# Designing a minibinder against RNA polymerase subunit sigma-24

The starting design is a 63-residue minibinder whose two helices lie against a long helix of its target, RNA polymerase subunit sigma-24 from Eubacteriales.

Target: MTKDILLQYRDQKEEIKDLRCRIERLQKQIEKIEQEGSVIDSVKGGAGGTRRYVIEGFPYPEYSKKKSRLRLNKAQLELAELELLEVTVEVEEYIQSVKDSRIRRILRLKYIDNLTWLQVARSMRGTATADSVRMEHNRFLGI

Starting binder: APSPDDLDDEQLARILKLIAKKQARVKALLSKTDKHQRDYWFSLLERLIRRTRERNADARRRG

A model of the two together, with the target as the first chain:
Amino acid sequence: MTKDILLQYRDQKEEIKDLRCRIERLQKQIEKIEQEGSVIDSVKGGAGGTRRYVIEGFPYPEYSKKKSRLRLNKAQLELAELELLEVTVEVEEYIQSVKDSRIRRILRLKYIDNLTWLQVARSMRGTATADSVRMEHNRFLGI
Amino acid sequence: APSPDDLDDEQLARILKLIAKKQARVKALLSKTDKHQRDYWFSLLERLIRRTRERNADARRRG
Repeated sequence: MTKDILLQYRDQKEEIKDLRCRIERLQKQIEKIEQEGSVIDSVKGGAGGTRRYVIEGFPYPEYSKKKSRLRLNKAQLELAELELLEVTVEVEEYIQSVKDSRIRRILRLKYIDNLTWLQVARSMRGTATADSVRMEHNRFLGI
Repeated sequence: APSPDDLDDEQLARILKLIAKKQARVKALLSKTDKHQRDYWFSLLERLIRRTRERNADARRRG
């Protein structure tokens, strides 16, 4: 139903986090290959005609695969970020449709303003705690 | 059978087309959104569009 959009938003944010972690790991792997290749080139590459060491020691197939995969993962991240924006618009529309004004405010603070549950509780004032606002949120969504 | 690099390049071309389509759709959706929300999301959208321009500029320098 329409409240599933909030779960989709959460899942989309986790996908983006996973993509960023994969990109970072892949960048480090590529940098390591480049550093090892550069050291080999520096020792032998310029003057002596020892390009055989560069070619023989440099893992071109692995390097080429990782570079292609990095380009692909970065594009996937860009697409995922655009999809998150689209889902966020739908989240805003869903929140605006919620009749209970307290629940609307909790949802807006959490999803639009991107606050932690502690920050939401502070904004609600009174006796609200991080746990109480999270429980109100979960009860409303049936999760 | 195509190599893994060929499959990645094919996927990349498809993803880049989807990015362009999604940028246009998100821009249209954001123009309908309340002004307060619009500033947050247009800023992010502009950063993503700038990334596309930088890719195109890099391609021209290589060509």

Binder helix 1 sets L12, I15, L18 and I19 along a nonpolar strip formed by target L72, A75, L79 and L82. Helix 2 covers target L85, and salt bridges line the edges.

The structures and effects on binding described here are computed, not measured. Each round makes changes to the template, the best design so far. Changed residues belong to the binder, and their contact partners to the target.

## The long target helix

Round 1. I19 nestles among target A75, E78, L79 and L82. What does I19→N do?

Prediction: This change is predicted to impair binding severely, and no reliable pose emerges. Burying a polar amide among leucines probably costs hydrogen bonds to water without replacing them.

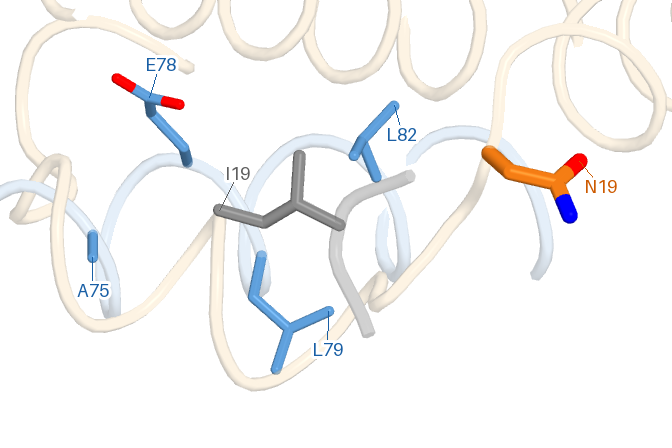
I19→N overlaid on the template pose near target A75, E78, L79 and L82, with the old side chain gray, the new orange and target residues blue. Each close-up shows one of several predicted models, with close polar atoms joined by dashes; the text goes by what most predictions agree on, which may be fewer bonds.

Round 2. Q23 rests against target L82. How does Q23→V fare?

Prediction: Valine is expected to impair binding. It still touches L82, so contacts do not explain the loss; its low helix propensity may contribute.

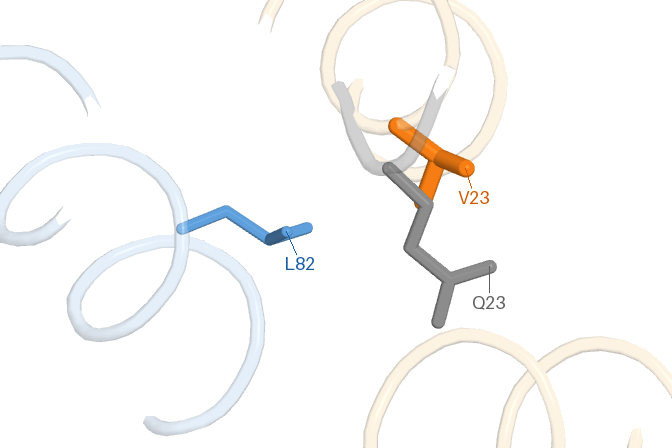
Q23→V beside target L82.

Round 3. K22 touches target L82 and forms a salt bridge with E86, which binder L29 also contacts. What follows from K22→Y + L29→H?

Prediction: Modelled binding is greatly impaired, with no dependable placement. Tyrosine cannot keep the salt bridge, a plausible cause, although either change could be responsible.

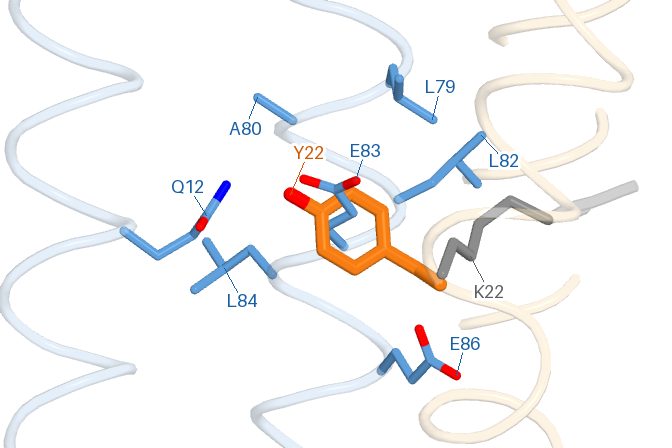
K22→Y overlaid on the template pose near target L79, L82, E83 and E86.

Round 4. D8 pairs with target R69 and touches L72, while L45 grazes target L82 and L85. What about D8→K + L45→M?

Prediction: The pair is predicted to impair binding. M45 settles against both leucines, but K8 has no stable partner. Putting a positive charge near R69 probably outweighs the added packing.

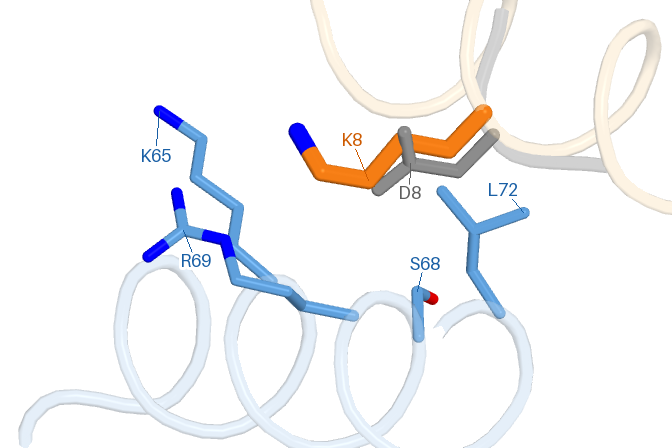
D8→K near target K65, S68, R69 and L72.

Round 5. L44 leans on target L85, which L45 only brushes. How does L44→E + L45→V compare?

Prediction: Computed binding is impaired. V45 meets L85, but E44 hardly does, and binder R51 loses its packing against target E78. Glutamate is probably poor cover for a leucine.

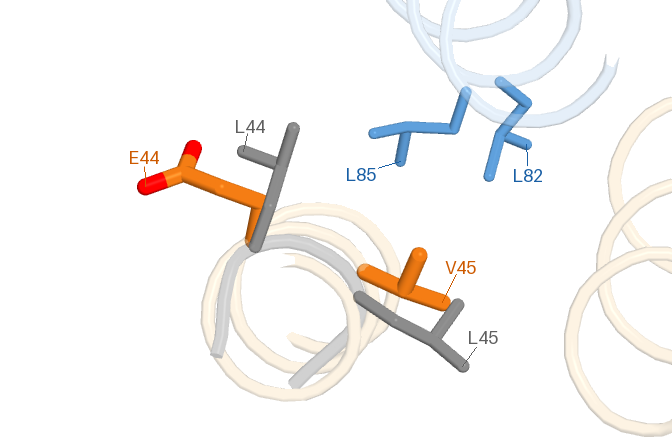
L44→E + L45→V near target L82 and L85.

Round 6. I19 and Q23 share target L82, with I19 also reaching A75, E78 and L79. What does I19→V + Q23→M do?

Prediction: Binding is expected to stay about the same, so the template stands. V19 keeps only L79, M23 keeps L82, and binder R51 stops packing against E78. Valine may be tolerated, or methionine may compensate.

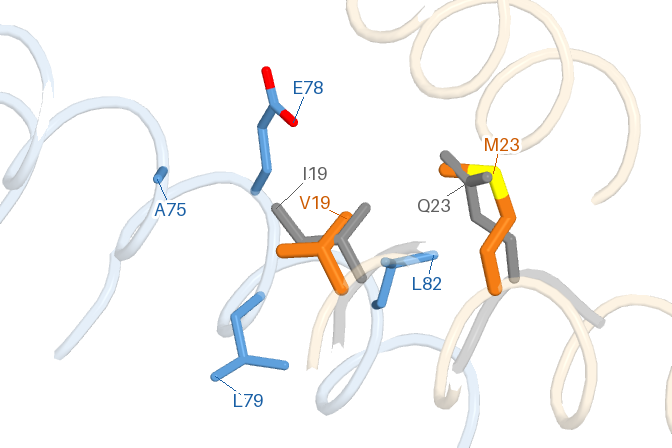
I19→V + Q23→M near target A75, E78, L79 and L82.

Round 7. R51 lies against target E78 and forms a salt bridge with E81. What comes of R51→N?

Prediction: Modelled binding is essentially unchanged, and the template keeps arginine. N51 merely grazes E78, suggesting that the bridge contributes little.

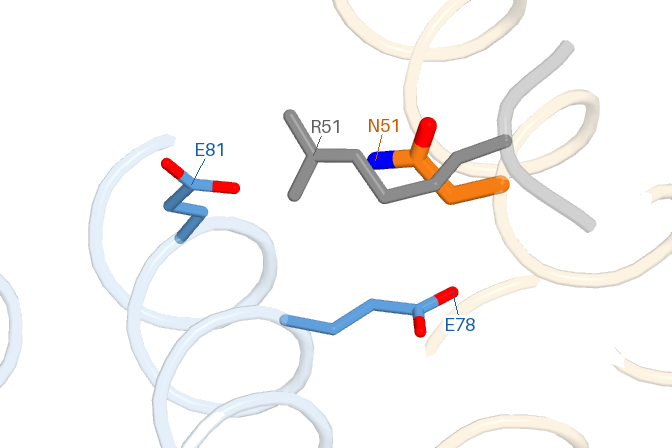
R51→N near target E78 and E81.

Round 8. How does I19→L fare where isoleucine meets target A75, E78, L79 and L82?

Prediction: Leucine is predicted to impair binding. It retains E78 and L79 but loses A75 and L82. Together with asparagine and valine, this suggests a preference for a nonpolar side chain branched near the backbone.

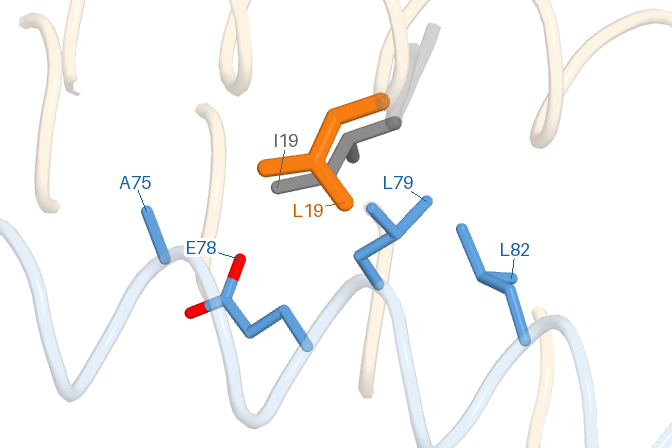
I19→L among target A75, E78, L79 and L82.

## Helix 2 and the flanks of helix 1

Round 9. L45 skims target L82 and L85, and L48 sits against E81 and L82. What does L45→F + L48→E do?

Prediction: The pair is predicted to improve binding and enters the template. The pose shifts: F45 lies against target E81, L84 and L85, while E48 touches Y9, forms a salt bridge with K13 and hydrogen-bonds to N114. Binder Y40 and L44 gain contacts as L29 and W41 lose some. Aromatic packing and a charge pair with another target helix may both help, but their shares cannot be separated.

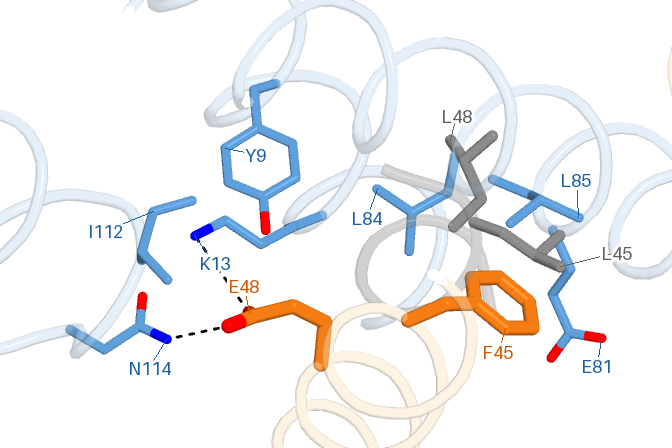
L45→F + L48→E near target Y9, K13, E81, L84, L85 and N114, with the old binder overlaid on the new pose.

Round 10. L12 contacts target R71 and L72; K22 spans L79, L82 and E83 and pairs with E86. What about L12→A + K22→Y?

Prediction: Expected binding is sharply impaired, and the pose is uncertain. Lost packing and a lost charge pair are plausible causes. K22→Y also features in round 3, but is never tested alone.

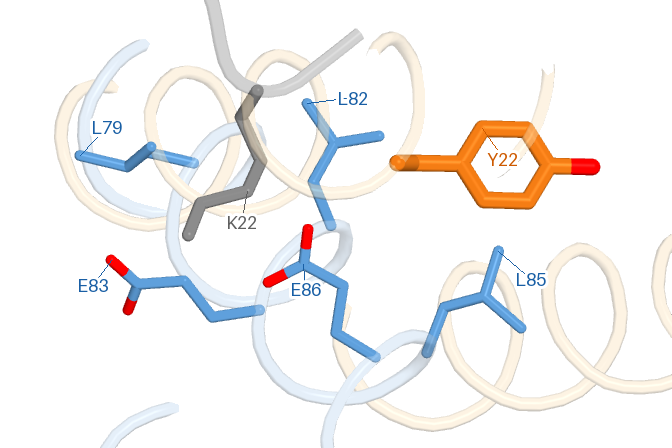
K22→Y overlaid on the template pose near target L79, L82, E83 and E86.

Round 11. D5 now only brushes target S64, K65 and S68; T52 touches I16 and K17 and hydrogen-bonds to R20. How does D5→E + T52→I fare?

Prediction: Computed binding improves, and both changes join the template. E5 lies along S64, K65 and S68, hydrogen-bonding to S64 and the K65 backbone. I52 covers K13, I16 and K17, although binder L44 leaves target I112. Glutamate's longer reach and isoleucine's fit against nonpolar lysine stems may each contribute.

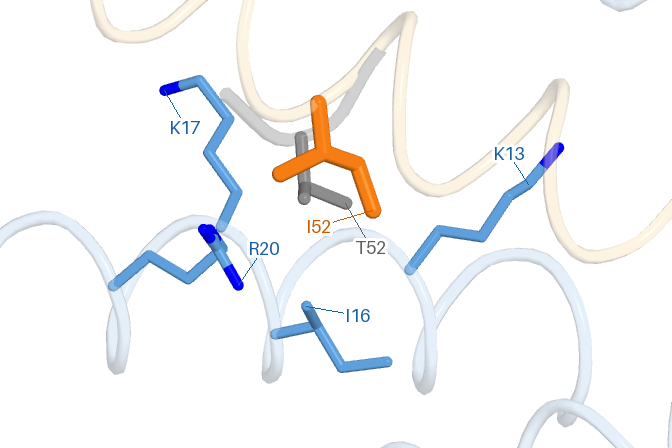
T52→I near target K13, I16, K17 and R20.

Round 12. E48 pairs with target K13, and R60 with E24, close to the like-charged K28. What follows from E48→V + R60→S?

Prediction: These changes are expected to impair binding. V48 meets target E81 and L82, S60 has no lasting contact, and binder Y40, F42 and L44 lose packing while W41 gains some. Removing both salt bridges is a likely cost.

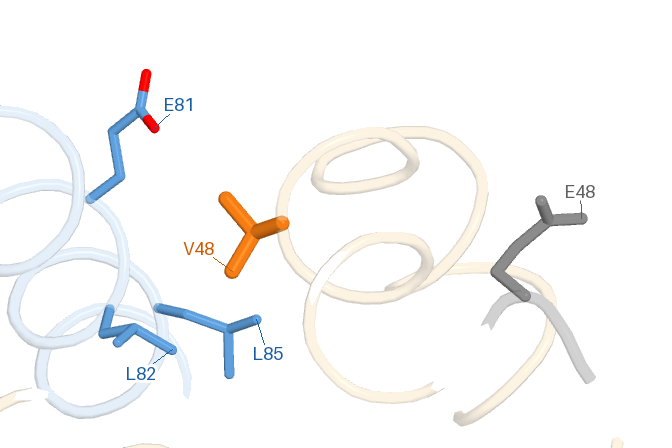
E48→V near target E81, L82 and L85, with the old binder overlaid on the new pose.

Round 13. K22 bridges to target E86, and F45 covers E81, L84 and L85. What does K22→R + F45→I do?

Prediction: Modelled binding is heavily impaired, even though R22 adds a salt bridge to E83. I45 loses E81, and binder I49, I52 and R53 also shed contacts. Removing the ring may unsettle helix 2, though arginine could share the blame.

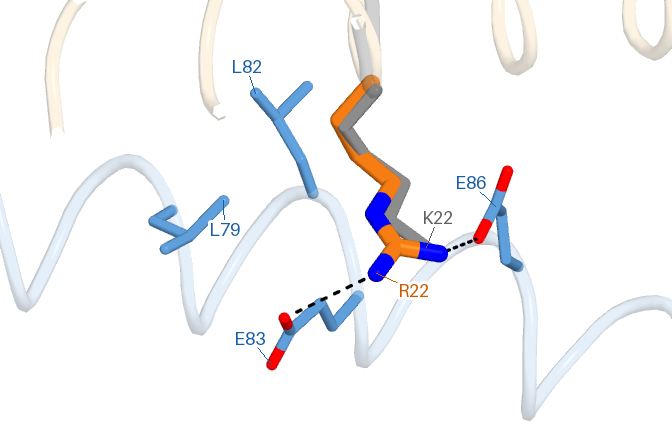
K22→R near target L79, L82, E83 and E86.

Round 14. Q23 touches target L82, and I52 covers K13, I16 and K17. How does Q23→K + I52→Y compare?

Prediction: The combination is predicted to impair binding greatly. K23 keeps L82 and adds a salt bridge to E78, but Y52 finds no steady partner, and binder I49 and R53 lose packing. Tyrosine may be too bulky here.

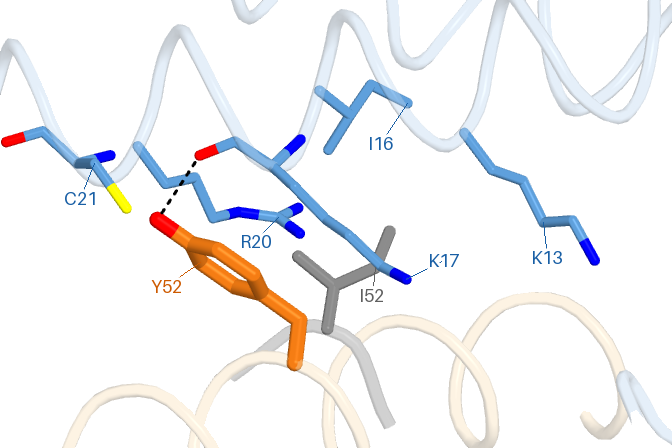
I52→Y near target K13, I16, K17 and R20.

## Around the long target helix

Round 15. L29 now rests on target V89. What comes of L29→K?

Prediction: Lysine is predicted to improve binding and joins the template. It forms a salt bridge with target E93, while binder W41 and L44 gain contacts with E92, and I19 with L82. A positive charge probably suits this acidic stretch.

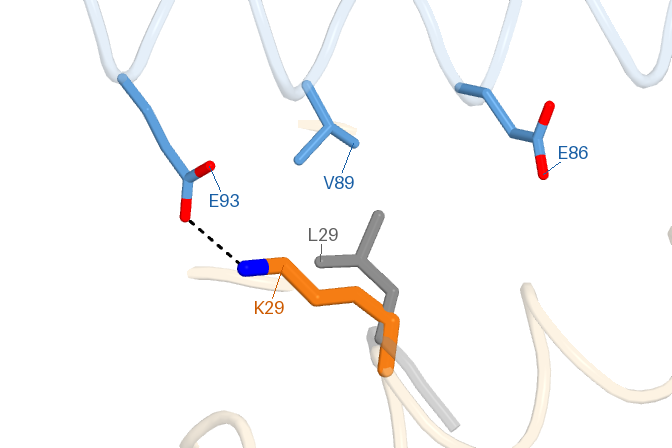
L29→K near target E86, V89 and E93.

Round 16. L44 sits among target T88, E92 and I112, and E48 pairs with K13. What about L44→F + E48→Y?

Prediction: Computed binding is severely impaired, leaving no trustworthy pose. The two rings may crowd the interface, and tyrosine cannot replace glutamate's charge.

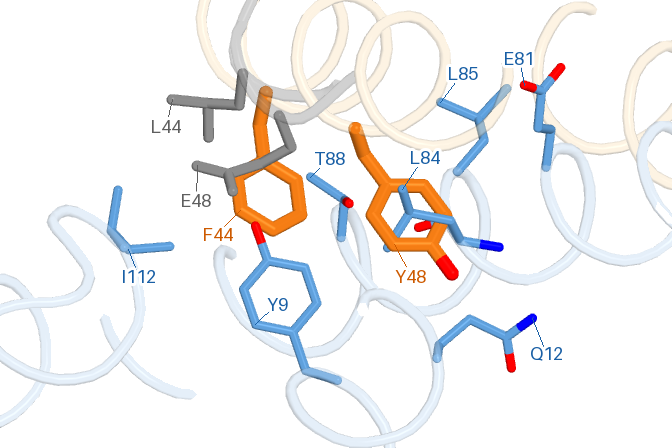
L44→F + E48→Y overlaid on the template pose near target Y9, E81, L84, T88 and I112.

Round 17. L16 scarcely reaches target A75. What does L16→F do?

Prediction: Phenylalanine is expected to impair binding greatly. It presses against A75, but binder I19 loses that contact, D8 loses its packing with L72, and R47 its packing with I112. The ring seems to make room by displacing useful contacts.

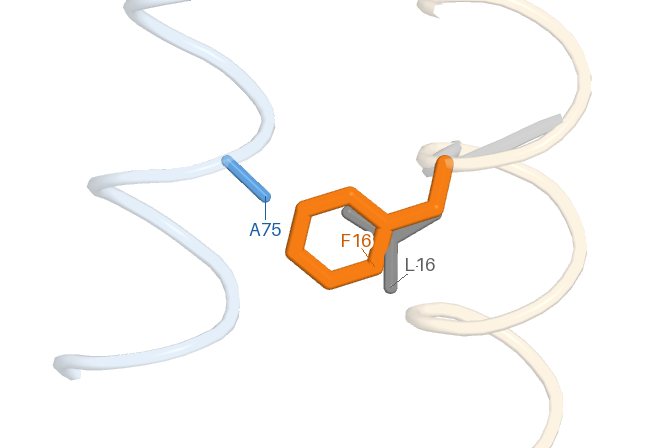
L16→F beside target A75.

## What this target wants

The best design carries D5→E + L29→K + L45→F + L48→E + T52→I, together predicted to improve binding greatly over the start.

Final binder: APSPEDLDDEQLARILKLIAKKQARVKAKLSKTDKHQRDYWFSLFEREIRRIRERNADARRRG

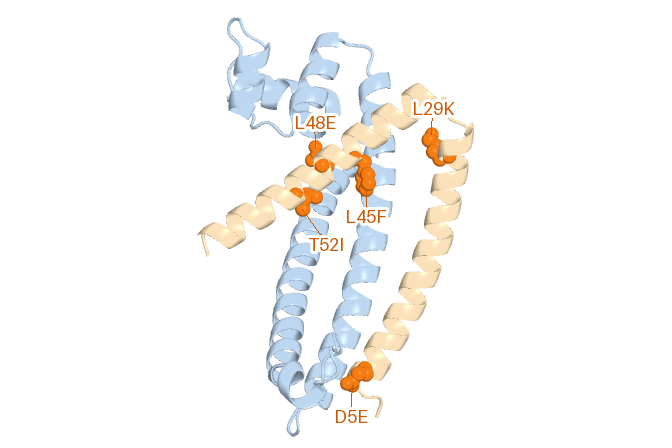
The final complex, with the target pale blue, the binder pale orange and changed side chains as orange spheres.

On helix 1, the predictions favor nonpolar L12, I15, L18 and I19 against the target strip from L72 to L82, with early branching at position 19. Complementary charges flank this core: binder D8 meets target R69, and K22 and K29 meet E86 and E93. Binder E5 extends the contact to K65 and S68.

On helix 2, they favor leucine at 44, an aromatic ring at 45 against target L84 and L85, an acid at 48 facing K13, and a compact nonpolar side chain at 52 beside I16. These preferences come from paired changes, so each is tentative.

The predictions argue against a polar residue at 19 or a bulky ring at 16 and, less directly, against rings at 22, 44, 48 and 52 or a reversed charge at 8. An extra contact appears worth little when it unseats the surrounding packing.